Q: The target is a bacterial DUF3168 domain-containing protein: MSDYRVADGFNVALGSLTTLDPQPRSAGIQYTRQSFAGDGTPINEGPYVVLIWDVIGTKTQYQSILTTFGLLSADSNDVTVYVRDENFDYVRMNGKAIKPLPGTGVEYKSYFIRDFTILIRDLEDVS

The starting minibinder is: SPEELEEAERILRALSEQDQVVHDKYEEEEAKGGASPETVKRLAELNAKVPAAQKVYIEAKRRQ

Folding the sequences together gives this model.
Amino acid sequence: MSDYRVADGFNVALGSLTTLDPQPRSAGIQYTRQSFAGDGTPINEGPYVVLIWDVIGTKTQYQSILTTFGLLSADSNDVTVYVRDENFDYVRMNGKAIKPLPGTGVEYKSYFIRDFTILIRDLEDVS
Amino acid sequence: SPEELEEAERILRALSEQDQVVHDKYEEEEAKGGASPETVKRLAELNAKVPAAQKVYIEAKRRQ
Repeated sequence: MSDYRVADGFNVALGSLTTLDPQPRSAGIQYTRQSFAGDGTPINEGPYVVLIWDVIGTKTQYQSILTTFGLLSADSNDVTVYVRDENFDYVRMNGKAIKPLPGTGVEYKSYFIRDFTILIRDLEDVS
Repeated sequence: SPEELEEAERILRALSEQDQVVHDKYEEEEAKGGASPETVKRLAELNAKVPAAQKVYIEAKRRQ
């Protein structure tokens, strides 16, 4: 039973999270992609999760998803997510959801959007 | 198959374009005092058709 959930703001109780509809897919929480600064110093990118909807077909779906993440009017937002970790166990975490870039899968004349993607970065355990 | 995915996409894209047109009309009518029964009916018809077309698209993509 897939059950990805989200709410606006940090530390939201599990029962107050909104079950996403339609449900996205995800590869689970990913912890680090090491990169290097210009001087060779390693930079660790913190834990994140990527949620992917294979297709979005209506304005209502698009607006509902963004509203649920608090992204309709903002480029990023603090959220509580309930997502699958690397061991396929669901965990509740705080994170920063990032609004998809303009034009990524969105067309002027329709809300036909392939692979609609929301990144949630800087995941931390809820307190 | 590629042919099934292409056809499913064509159908869904056409429905999504109709959805945008009808939503724009709905918003215009609401600003003028309320959506007409005809516009409300068209939204309901699209809302009924789009999820099925999405499912066909997703199933075709999975079989790709």

All structures and binding outcomes here are computed, not measured.

The binder's I58, on helix 2, just grazes the target's D54 and V55. What does I58→F do?

A: Predicted binding is much weaker. The mutant has no reliable placement on the target, so contacts cannot explain why, though the larger ring may not fit.

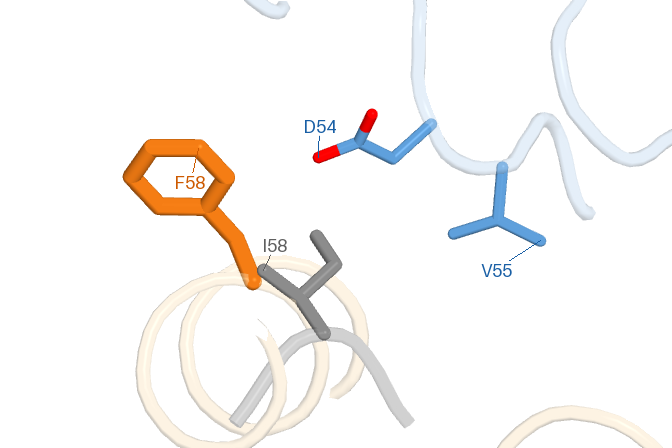
I58→F near the target's D54 and V55, with the old side chain in gray, the new one in orange and target residues in blue. Throughout, dashed lines are the polar contacts of just the one model drawn; the text goes by what most predictions agree on, which may be fewer bonds.

Q: Also on helix 2, K61 forms salt bridges with the target's D54 and D115 and lies near its positively charged R25. What about K61→L?

A: It is predicted to be harmless, but no improvement. Leucine makes no lasting contact, while the binder's H23 gains a hydrogen bond to the target's T60, and Y57 meets the target's F112. These gains and the relief of repulsion may offset the lost salt bridges. K61 stays.

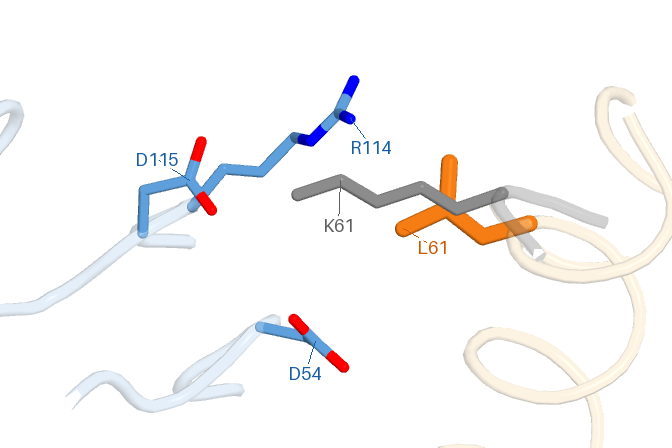
K61→L with the target's D54, R114 and D115.

Q: On helix 1, R13 rests against the target's F112, close to the like charge of its R114. How does R13→A fare?

A: Predicted binding is about the same. Alanine still touches F112, suggesting that the long, charged side chain adds little overall. The template keeps R13.

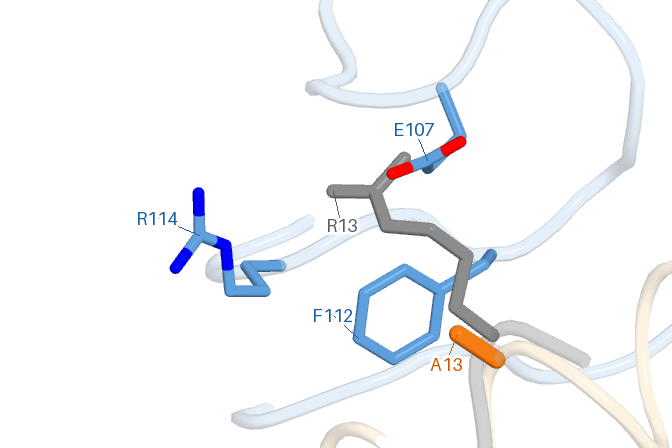
R13→A with the target's E107, F112 and R114.

Q: Q20, on helix 1, lies against the target's K109 and Y111. What happens with Q20→N?

A: The modelled interface is about as good, and Q20 stays. The shorter amide loses Y111 but still touches K109 and hydrogen-bonds to its backbone, apparently an even trade.

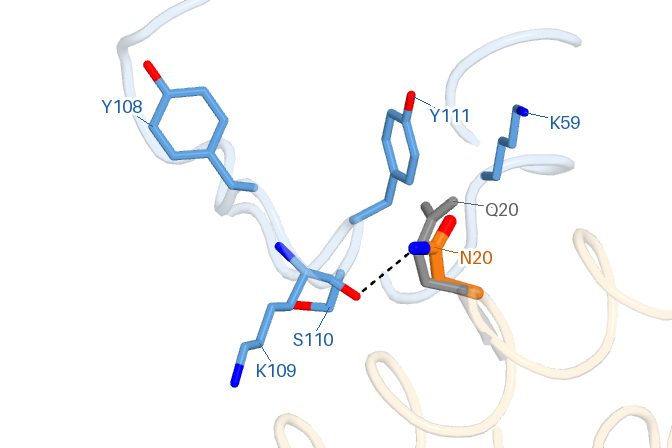
Q20→N with the target's K59 and Y108 through Y111.

Q: Y57, on helix 2, leans on the target's V55. And Y57→R?

A: This mutant is a far poorer predicted binder, with no dependable docking position. A flexible, charged side chain may be a poor substitute for a ring beside nonpolar valine.

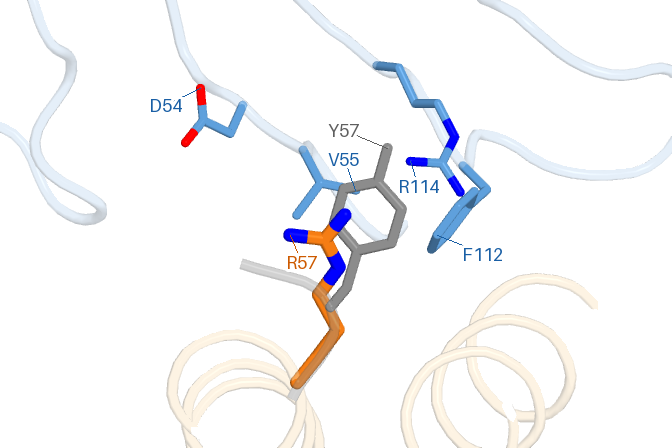
Y57→R with the target's D54, V55, F112 and R114.

Q: N47, on helix 2, has no consistent contact with the target. What does N47→E change?

A: The modelled interface improves. Glutamate hydrogen-bonds to the target's T60, probably because it is long enough to bring an acceptor to the threonine. This mutant becomes the template.

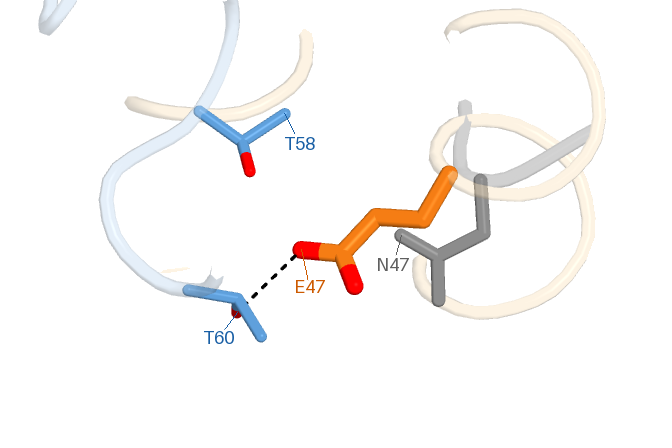
N47→E with the target's T58 and T60.

Q: With E47 now bonded to the target's T60, what about E47→D?

A: That is expected to hurt. Aspartate only brushes the target's T58 and T60, and the hydrogen bond is gone. It has the same charge but is a carbon shorter, like the original asparagine, so reach seems to matter. E47 stays.

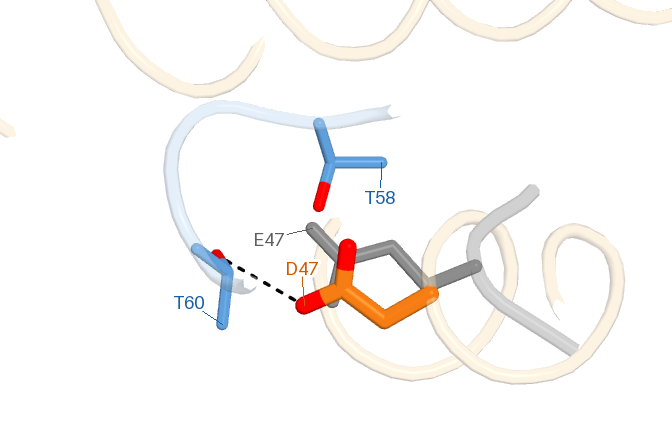
E47→D with the target's T58 and T60.

Q: E9, on helix 1, touches the target's F112 and forms a salt bridge with its R114. How does E9→K compare?

A: Predicted binding is weaker. Lysine keeps the F112 contact but puts a positive charge beside R114, likely turning attraction into repulsion. The template retains E9.

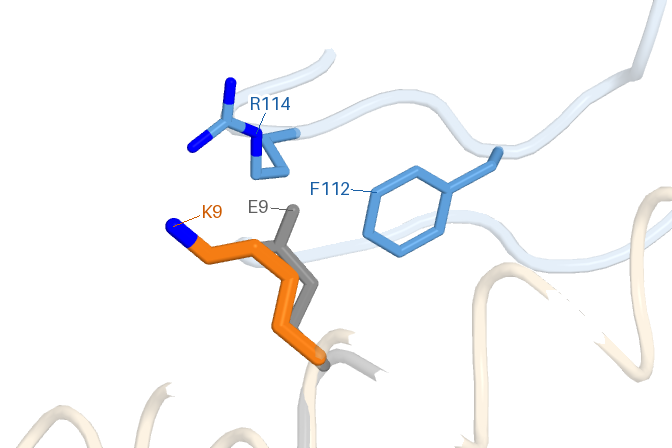
E9→K with the target's F112 and R114.

Q: Back at Y57, which sits against the target's V55, what does Y57→E do?

A: It is predicted to be very harmful, and the binder finds no convincing pose. Both charges fare badly here, which suggests that the loss of tyrosine matters more than the sign of the charge.

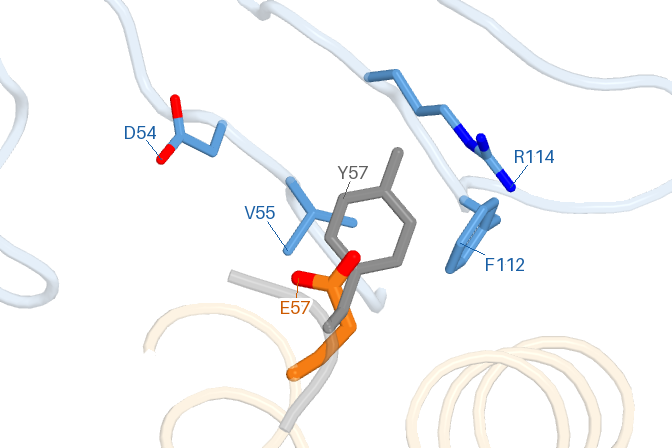
Y57→E with the target's D54, V55, F112 and R114.

Q: And Y57→L, at that same contact with the target's V55?

A: The modelled interface deteriorates sharply. Leucine touches both V55 and F112 on the target, while the binder's Q20 loses the target's K109, and K61 is no longer near the target's R25. These contacts hardly explain so large a drop. Taken together, the replacements suggest a need for tyrosine's size or shape, beyond nonpolar character alone. Y57 stays.

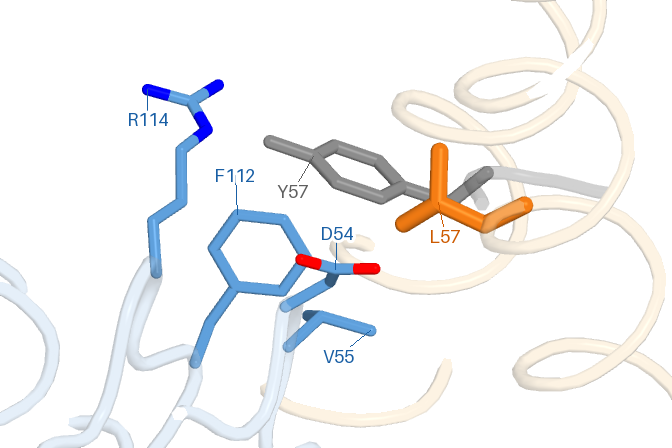
Y57→L with the target's D54, V55, F112 and R114.

Q: D19, on helix 1, rests against the target's T58. What comes of D19→N?

A: The mutant is a better predicted binder and becomes the template. Asparagine keeps the T58 contact, and the binder's Y57 now also touches the target's R114. The contacts leave the cause unclear, but a neutral amide may be easier than a charge to partly bury.

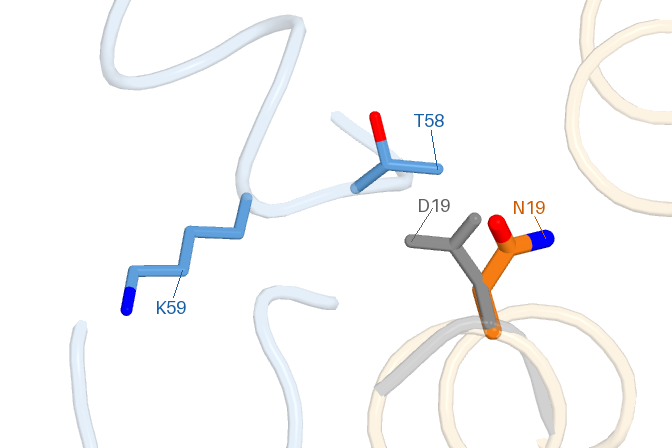
D19→N with the target's T58 and K59.

Q: P51, on helix 2, makes no lasting contact with the target. What about P51→Y?

A: It is expected to help, and it joins the template. Tyrosine lies against the target's D21 and hydrogen-bonds to it. The binder's E47 gains contact and a hydrogen bond with the target's T58, and V50 meets the target's G57, while S16 and Y57 lose the target's F112 and R114, respectively. The longer reach probably contributes, and removing a proline may also let the helix settle differently.

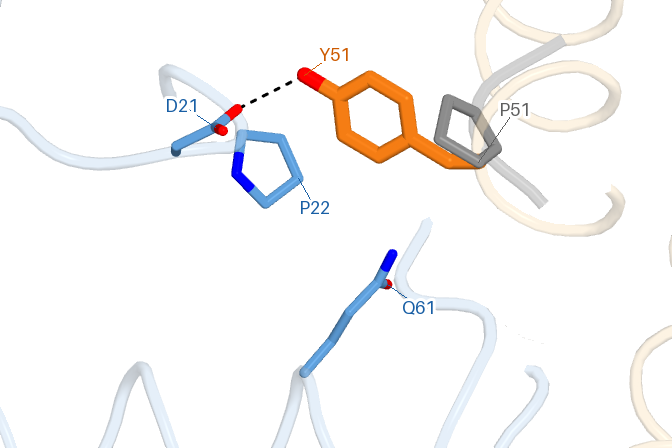
P51→Y with the target's D21, P22 and Q61.

Q: In this template, Q20 touches the target's K109, S110 and Y111. How does Q20→H do?

A: The modelled interface deteriorates, so Q20 stays. Histidine keeps those neighbors and hydrogen-bonds to the K109 backbone, but the binder's E47 loses its contact and hydrogen bond with the target's T58. Asparagine made that backbone bond without a penalty, so the bulkier ring may be shifting the binder.

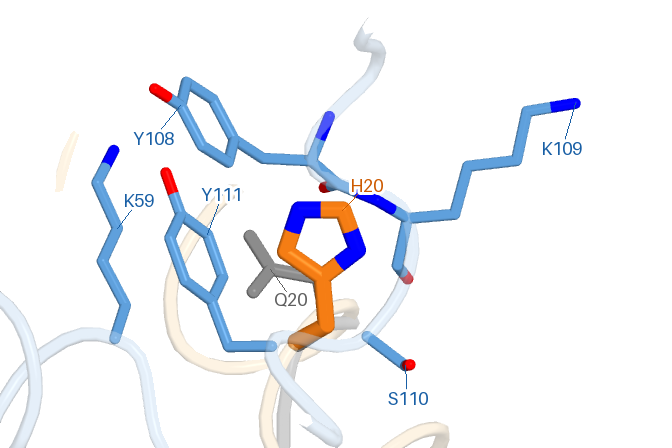
Q20→H with the target's K59 and Y108 through Y111.

Q: A14, on helix 1, has no regular partner on the target. What does A14→D do?

A: Predicted binding is essentially unchanged. Aspartate finds no partner either, presumably because the position lies outside the interface. The template keeps A14.

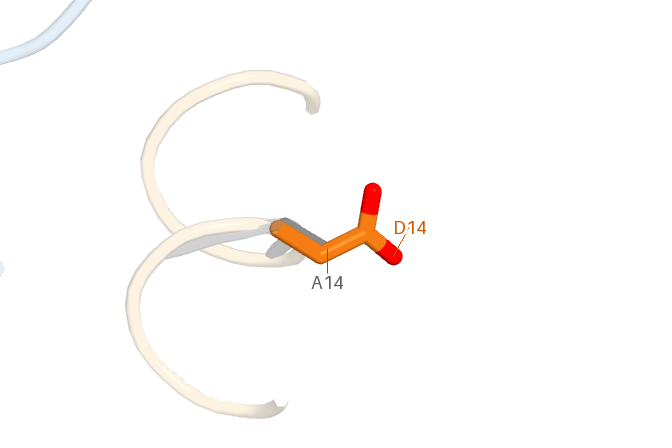
A14→D, with no target residue close enough to be drawn.

Q: H23, on helix 1, lies alongside the target's K59. And H23→Q?

A: The mutation is predicted to be neutral and is not carried forward. Glutamine preserves the K59 contact and adds a hydrogen bond to the target's T60. That bond may merely repay the cost of shedding water or losing the ring.

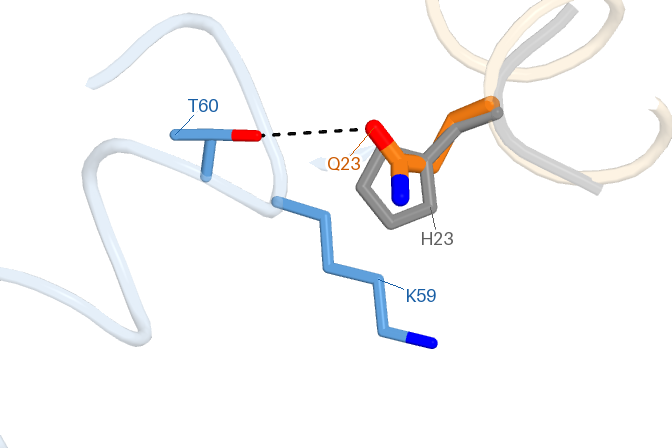
H23→Q with the target's K59 and T60.

Q: E27, on helix 1, forms a salt bridge with the target's K59. What happens with E27→V?

A: The mutant is a poorer predicted binder, and E27 stays. Valine makes no stable contact, and the binder's E47 loses its contact and hydrogen bond with the target's T58. The salt bridge probably helps hold this end of the binder in place.

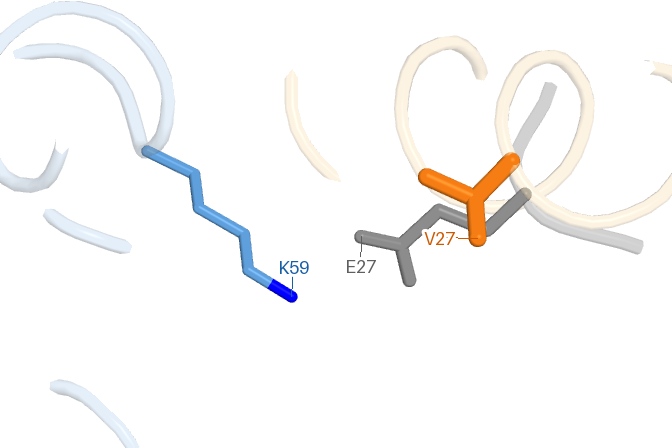
E27→V with the target's K59.

Q: Which design comes out best overall?

A: The template carrying D19→N/N47→E/P51→Y, a far better predicted binder than the starting design, with a confidently modelled interface.

Its sequence is: SPEELEEAERILRALSEQNQVVHDKYEEEEAKGGASPETVKRLAELEAKVYAAQKVYIEAKRRQ

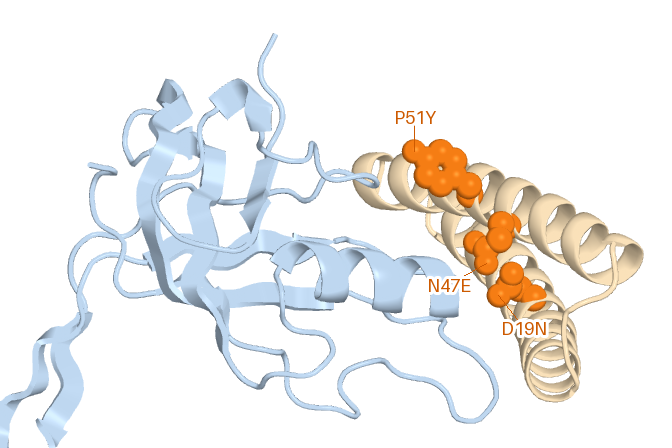
The final complex, with the target in pale blue, the binder in pale orange and side chains that differ from the start as orange spheres.

Q: What does this target want from a binder?

A: On helix 1, the predictions favor acidic side chains at 9 and 27, facing the target's R114 and K59, and neutral asparagine over aspartate at 19, beside its T58. At 20, by the target's K109, either amide serves. On helix 2, they favor glutamate at 47, reaching the target's T58 and T60, tyrosine at 51 against its D21, and tyrosine at 57 against its V55.

The binder's L12, S16, V50 and Q54 also line the modelled interface. L12 and V50 supply nonpolar contact, while S16 and Q54 hydrogen-bond to the target's backbone at G57 and V55, though their importance is untested. Positions 13, 14, 23 and 61 tolerate the replacements tried.

The predictions argue most strongly against phenylalanine at 58 and against arginine, glutamate or leucine at 57. They also disfavor lysine at 9, histidine at 20, valine at 27 and a shorter side chain at 47.